# Mutating a helical minibinder against a Panacea domain protein

The target was the antitoxin SocA-like Panacea domain-containing protein from Acetobacter.

Target sequence: MSQAPYDPRAVANKLLDMAALVMEKQATITPLALQKLLYFVHARYLATTGKPAVKGAFEAWQYGPVHPTVYKAFSDFGKSPITSRAKAQNLLTGEERELAAPEDWQLNRAIMSVLLNVGHLPAGRLVDLSHAENGPWHFIWEKVRKGEAVTRQIPDKVTQERGNRMFMIAPHEQSDSLDGEEVPPQY

Starting binder sequence: SIEKAEKLNKETFAAAAVYFKESVEELISSGDRDKALIALIKKMFRILKRLAKRIKELYEEMKRQ

In silico complex, binder last:
Amino acid sequence: MSQAPYDPRAVANKLLDMAALVMEKQATITPLALQKLLYFVHARYLATTGKPAVKGAFEAWQYGPVHPTVYKAFSDFGKSPITSRAKAQNLLTGEERELAAPEDWQLNRAIMSVLLNVGHLPAGRLVDLSHAENGPWHFIWEKVRKGEAVTRQIPDKVTQERGNRMFMIAPHEQSDSLDGEEVPPQY
Amino acid sequence: SIEKAEKLNKETFAAAAVYFKESVEELISSGDRDKALIALIKKMFRILKRLAKRIKELYEEMKRQ
Repeated sequence: MSQAPYDPRAVANKLLDMAALVMEKQATITPLALQKLLYFVHARYLATTGKPAVKGAFEAWQYGPVHPTVYKAFSDFGKSPITSRAKAQNLLTGEERELAAPEDWQLNRAIMSVLLNVGHLPAGRLVDLSHAENGPWHFIWEKVRKGEAVTRQIPDKVTQERGNRMFMIAPHEQSDSLDGEEVPPQY
Repeated sequence: SIEKAEKLNKETFAAAAVYFKESVEELISSGDRDKALIALIKKMFRILKRLAKRIKELYEEMKRQ
């Protein structure tokens, strides 16, 4: 039985599958929305278990936290709703395999909490939540903006210490939604 | 597979049930408002009833295999 941290694509797949079952309207989760929702799941799982939900690190990109592995897996959808699931690929042969769904009750609770609390929000509102003042993304982004960052990675310790700030809804919940794509940093 | 779908629906039902139980308890303990509590309970029944129906359908389909 696998244990956390999990393949981030496997957690993303489970998030999408559970969304399809519990959202009262047909879930229309775009790559941009998926990244914010996945980060919220990761942050909540960290808060409740002390363990990272996913392998690898989220990075502070312009429109909020992004896991590069998940970005690559779903970027072909652009601004469109995701209609397929990520698979593992053999680098030598190109053969694809199913990614096993994590079997973790605490992960299921984190996913459900995120979906039922904020899963209905437009992607731009999810981005606004991820940008919370003094939150994990904001802390790293300020260093990036000032040219002081060594890395764009958002350490799990920062996520654990600051993640609660993203779960406070701003009084102005009528922010216009962003309908764009993630833009990878230029290097 | 039908077996994977049935398992996912059961996990989803269980997680949703816990979410709603905890949300109702929190709303009541914080000096609940009747409208908010009624709306939450209605949402709970809609989602859980739909999931239970899907679980029953998938279980019956598995038996036919």

All structures and binding changes described here were computational predictions, not experimental observations.

## Trial 1: Y19A

In simulations, the Y19A variant was predicted to bind about as favorably as the parent, here the starting design, which was kept. On the binder's first helix, Y19 had lain against target S113, L116 and N117 and hydrogen-bonded to N117. Alanine reached only target M112 and S113, while binder L40 and K43 picked up target L116, perhaps offsetting the lost ring.

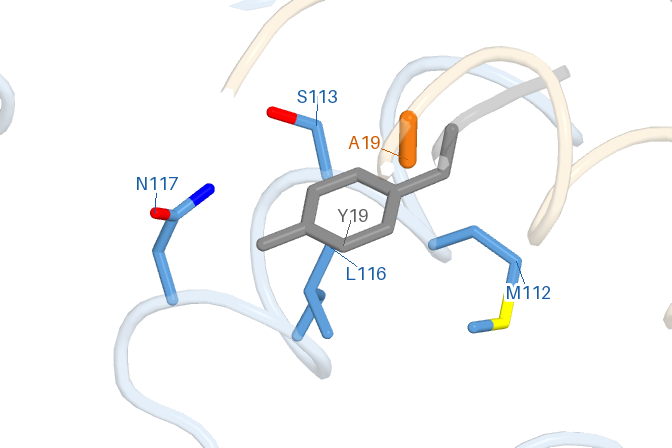
Y19A with target M112, S113, L116 and N117, showing the old side chain in gray, the new one in orange and target residues in blue. These views use one predicted model apiece and draw its polar contacts as dashes; the text follows the consensus of the predictions, so the two can differ.

## Trial 2: A15V/A16Y

After A15V/A16Y, the binder was predicted to hold the target far more loosely than the parent did. Both first-helix alanines had touched target M112, and A15 also met target W105 and N108. The variant could not be placed reliably. Tyrosine may have crowded this close approach, although neither mutation was tested alone.

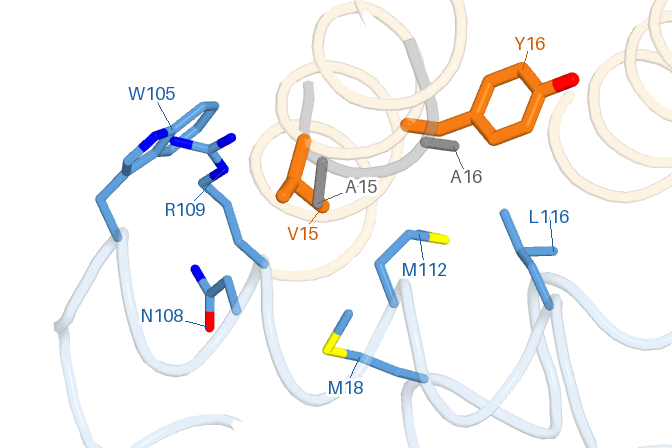
A15V/A16Y with target W105, N108, R109 and M112.

## Trial 3: T12H/R46V/I47V

With T12H/R46V/I47V built in, the binder was expected to be a much looser partner than the parent. T12 had contacted target L21, while on the second helix R46 formed a salt bridge with target E24 and I47 grazed target V22. Valine cannot supply that salt bridge, but with no dependable model of the complex, the cause remained open.

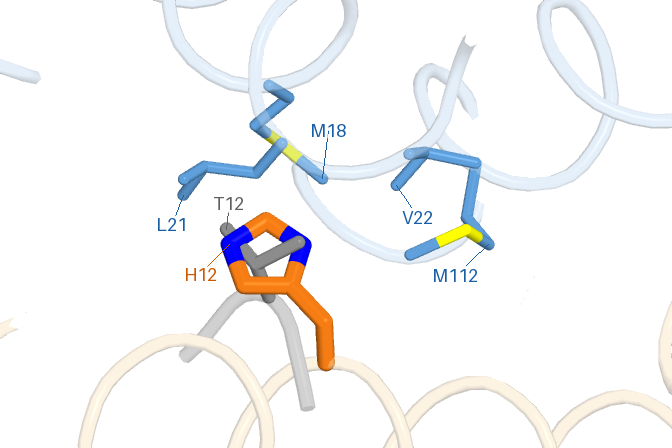
T12H with target M18, L21, V22 and M112.

## Trial 4: A16R/I47L/R54K

The computed affinity of A16R/I47L/R54K was far lower than the parent's. R16 still touched target M112, but the binder shifted, losing the salt bridge to target E24 and the contacts of R50 and L51 with target L21. Neither L47 nor K54 engaged the target steadily. A charged arginine plausibly suited the nonpolar surface at M112 poorly, though its effect was not isolated.

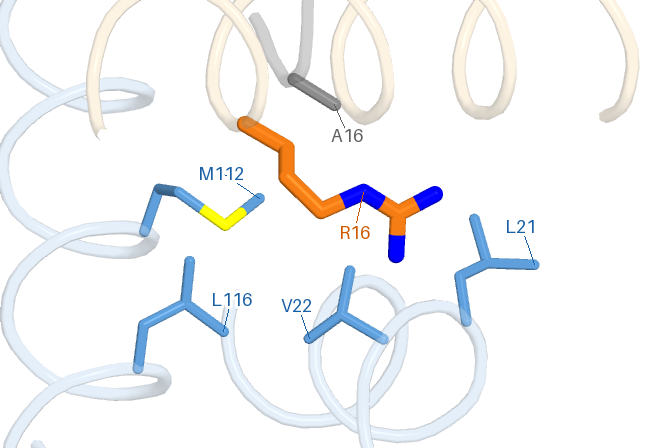
A16R with target L21, V22, M112 and L116.

## Trial 5: L8F/E22K/L51W

The L8F/E22K/L51W variant showed reduced predicted binding relative to the parent. On the first helix, F8 added target K14 and M18 to leucine's contacts with target D17 and L21. However, K22 replaced a salt bridge to target R109 with a like-charge pairing, and W51 lost leucine's hold on target L21. These losses probably outweighed the ring's wider reach.

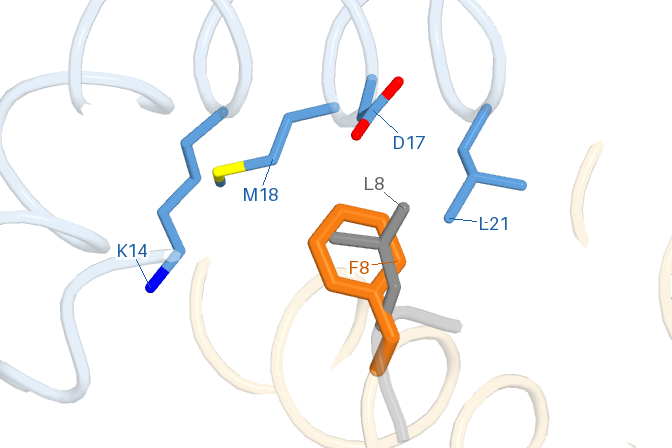
L8F with target K14, D17, M18 and L21.

## Trial 6: A15T/V18F

In the modelled complex, A15T/V18F was predicted to bind more favorably than the parent, and it took the parent's place. T15 kept contact with target N108 and M112 but gave up target W105. F18 lay against target W105, as valine had, and extended to target R109. An aromatic ring can pair well with both tryptophan and arginine, which may have helped, but the two mutations were not separated.

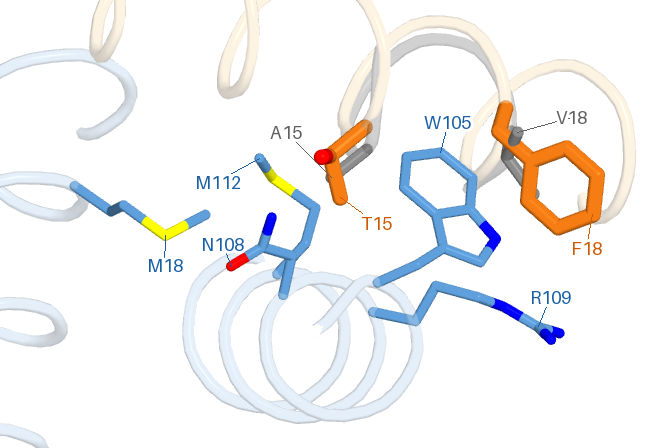
A15T/V18F with target W105, N108, R109 and M112.

## Trial 7: A14M/F18W/R50H

After A14M/F18W/R50H, the predicted hold on the target was looser than the parent's. M14 made fuller contact with target W105, whereas W18 left it and kept only target R109. R50 had hydrogen-bonded to the backbone of target L21, V22 and M23. Histidine rested against target V22 through E24 but bonded only to M23, likely because of its shorter reach. Binder E22 also lost its salt bridge.

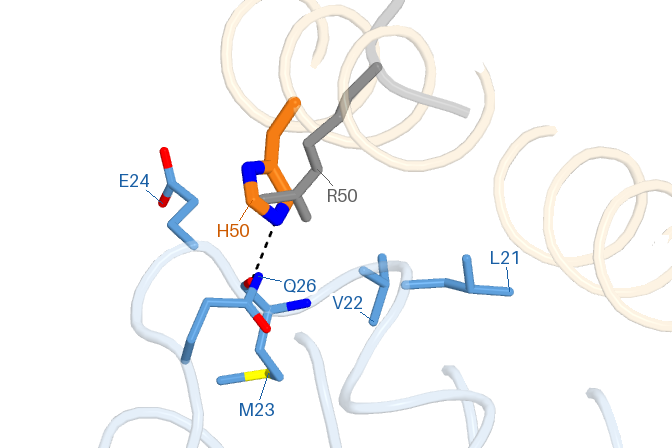
R50H with target L21, V22, M23 and E24.

## Trial 8: E11K/F20M/E22M

Introducing E11K/F20M/E22M was expected to give the target a far looser partner than the parent. Binder E11 and E22 had formed salt bridges with target K14 and R109, and F20 had contacted target L116. No trustworthy binding arrangement emerged. Removing both acids was a plausible cause, even though E11 had also sat near the like-charged target E103.

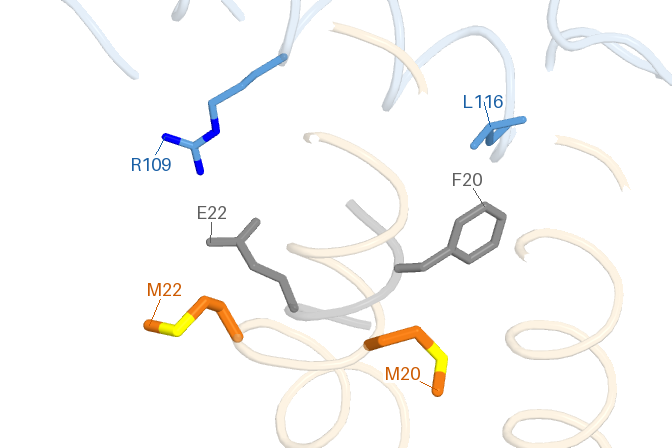
F20M/E22M laid onto the parent's pose, with target R109 and L116.

## Trial 9: R54A

The predicted affinity of R54A was much lower than the parent's. Neither arginine nor alanine at this second-helix position touched the target consistently, and the only change was a new contact between binder T15 and target R109. The contacts did not explain the loss.

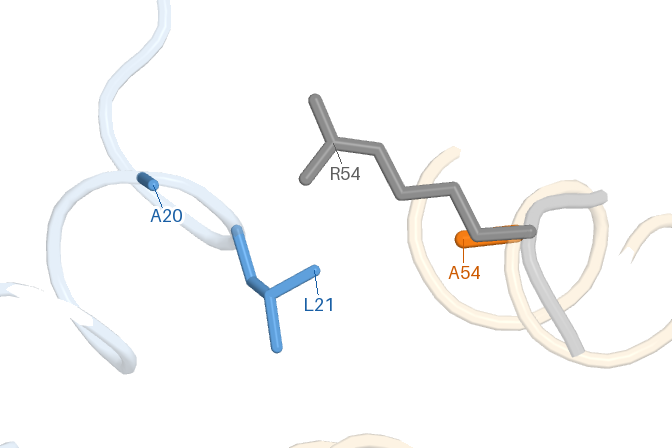
R54A with target A20 and L21.

## Trial 10: Y19L/K43L/R54I

The Y19L/K43L/R54I variant showed greatly reduced computed binding, and its position on the target was uncertain. In the parent, Y19 covered target M112, S113 and L116, and second-helix K43 donated a hydrogen bond to the backbone of target L116, which a leucine side chain cannot do. Because replacing R54 alone had been costly, neither leucine could be singled out.

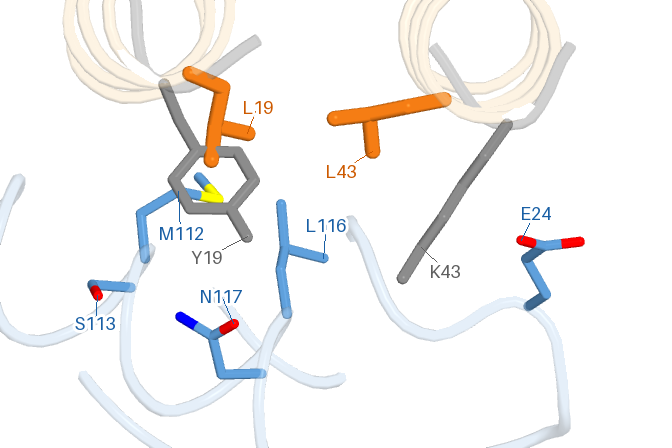
Y19L/K43L laid onto the parent's pose, with target M112, S113, L116 and N117.

## Trial 11: Y19M

In simulations, Y19M was predicted to bind more favorably than the parent, and it was carried forward. Methionine retained target M112 and S113 and traded target L116 for R109. Binder L40 and K43 now pressed against target L116, while F20 left it. Given that alanine had earlier been neutral, the gain probably came from a flexible nonpolar chain fitting along the target helix, beyond simple removal of the ring.

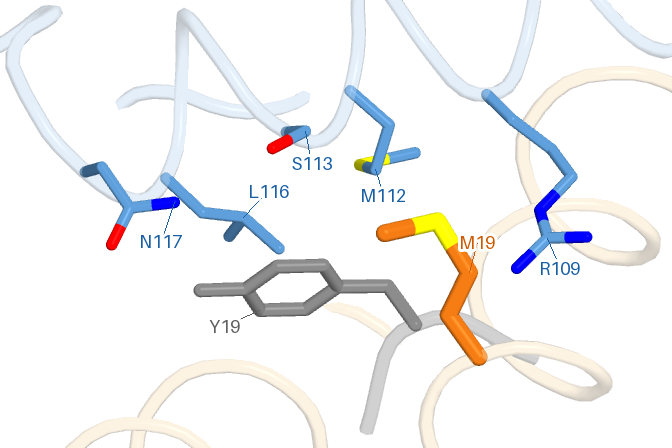
Y19M with target R109, M112, S113 and L116.

## Trial 12: T15V/A16L/F18E

After T15V/A16L/F18E, the binder was predicted to hold the target more tightly than the parent did, and it became the new parent. V15 kept threonine's contacts with target W105, N108, R109 and M112, now with a wholly nonpolar side chain. L16 settled against target M112, which alanine had only brushed. E18 stayed against target W105 and added a hydrogen bond to it.

Any of these could have contributed. The presence of V15 here suggested that tyrosine, or its pairing with valine, had been the difficulty in trial 2.

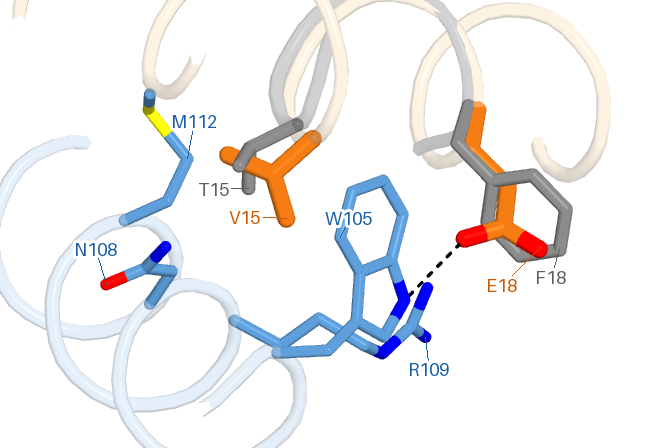
T15V/F18E with target W105, N108, R109 and M112.

## Trial 13: E6Y/E18A/M19D

With E6Y/E18A/M19D, the binder was expected to be a much looser partner than the parent. First-helix position 6 had no stable target contact in either form. A18 touched target W105 and R109 but lost the hydrogen bond. D19 left target R109, M112 and S113 for L116, from which binder L40 and M44 disengaged. A short, charged side chain probably fitted this largely nonpolar patch badly.

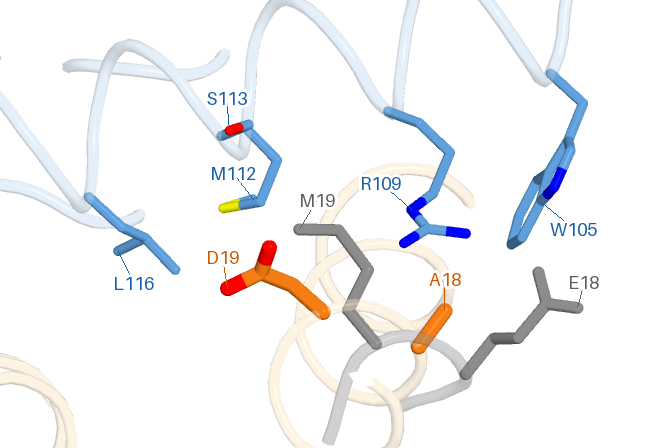
E18A/M19D with target W105, R109, M112, S113 and L116.

## Trial 14: T12I/R50K

The modelled affinity of T12I/R50K was about the same as that of the parent, which was retained. Binder position 12 switched from target L21 to M18. K50 preserved the backbone hydrogen bonds to target L21 and M23, losing the one to V22. A long, positive donor thus seemed adequate here, unless isoleucine masked a cost.

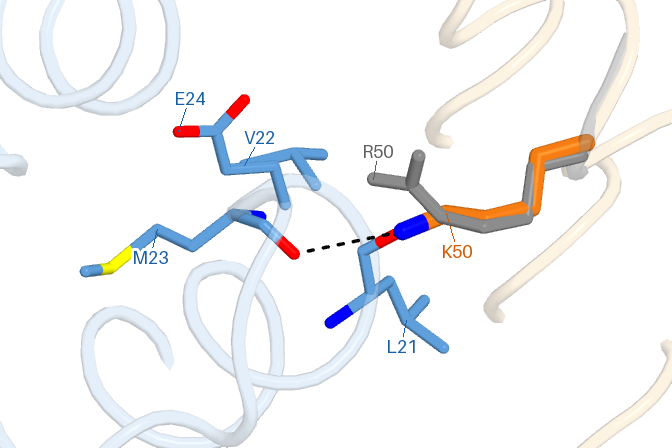
R50K with target L21, V22, M23 and E24.

## Trial 15: L16A/I28P

The L16A/I28P variant showed sharply reduced predicted binding relative to the parent. A16 only skimmed target M112, and binder L40 and K43 lost interactions with target L116. Position 28 had no lasting target contact, but proline may have disturbed the first helix, so the drop could not be assigned to the loss of leucine alone.

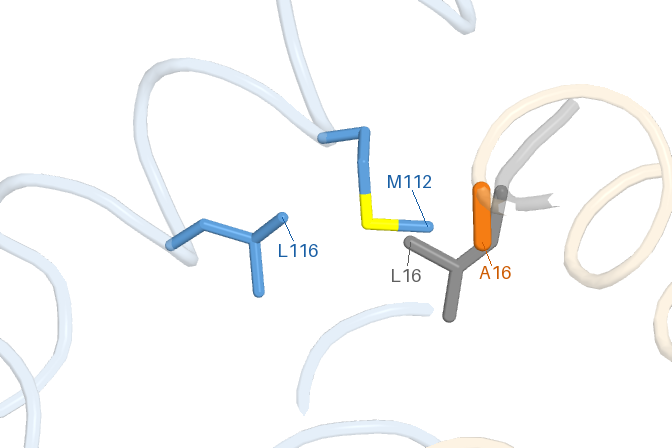
L16A with target M112 and L116.

## Trial 16: L8Y/E22D/I47L

In simulations, L8Y/E22D/I47L was predicted to bind far less favorably than the parent. Y8 lost leucine's contact with target D17 and hardly reached target L21, which binder L51 also released. D22 kept the salt bridge to target R109, and L47 stayed against target V22. Poorer coverage of target L21 was the most visible change, though it may not account for so large a drop.

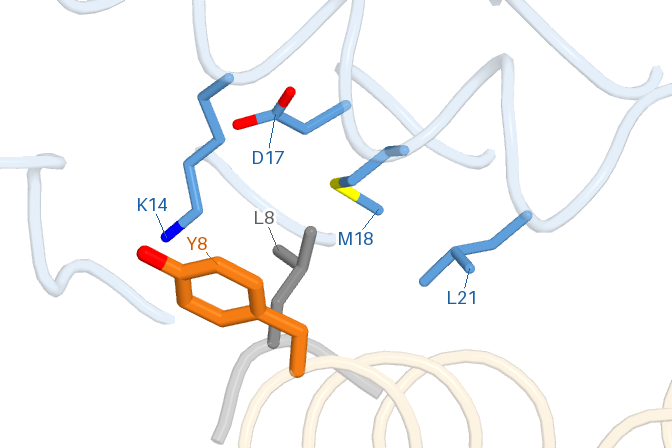
L8Y with target K14, D17, M18 and L21.

## Final design

The best design came from trial 12 and carried A15V/A16L/V18E/Y19M relative to the start. It was predicted to bind far better than the starting design, with a confidently modelled interface.

Final binder sequence: SIEKAEKLNKETFAVLAEMFKESVEELISSGDRDKALIALIKKMFRILKRLAKRIKELYEEMKRQ

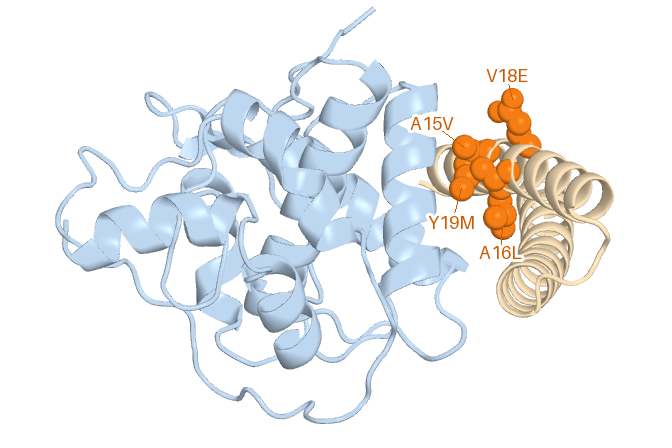
The final complex, with the target in pale blue, the binder in pale orange and side chains that differ from the start as orange spheres.

## What the predictions favored

All gains came from the stretch of the binder's first helix facing target W105 through S113. The predictions favored medium-sized nonpolar side chains around target M112: valine at binder position 15, leucine at 16 and methionine at 19. Position 18 stayed against target W105 in each improved design, finally as a hydrogen-bonding glutamate. Only Y19M was shown to help on its own.

Elsewhere, the favored design covered target L21 with binder L8 and L51, target V22 with I47, and target L116 with L40 and M44. Binder K7, E11, E22 and R46 complemented the charges of target E103, K14, R109 and E24, respectively. Long, positive side chains at binder positions 43 and 50 donated hydrogen bonds to the target backbone.

The predictions disfavored variants with tyrosine or arginine at binder position 16, aspartate at 19, aromatic rings at 8 or 51, proline at 28, or replacements for E22 or I47, although all were tested only in combinations. Every variant that replaced binder R54 also had much weaker predicted binding, so a residue without a visible target contact was not necessarily free to change.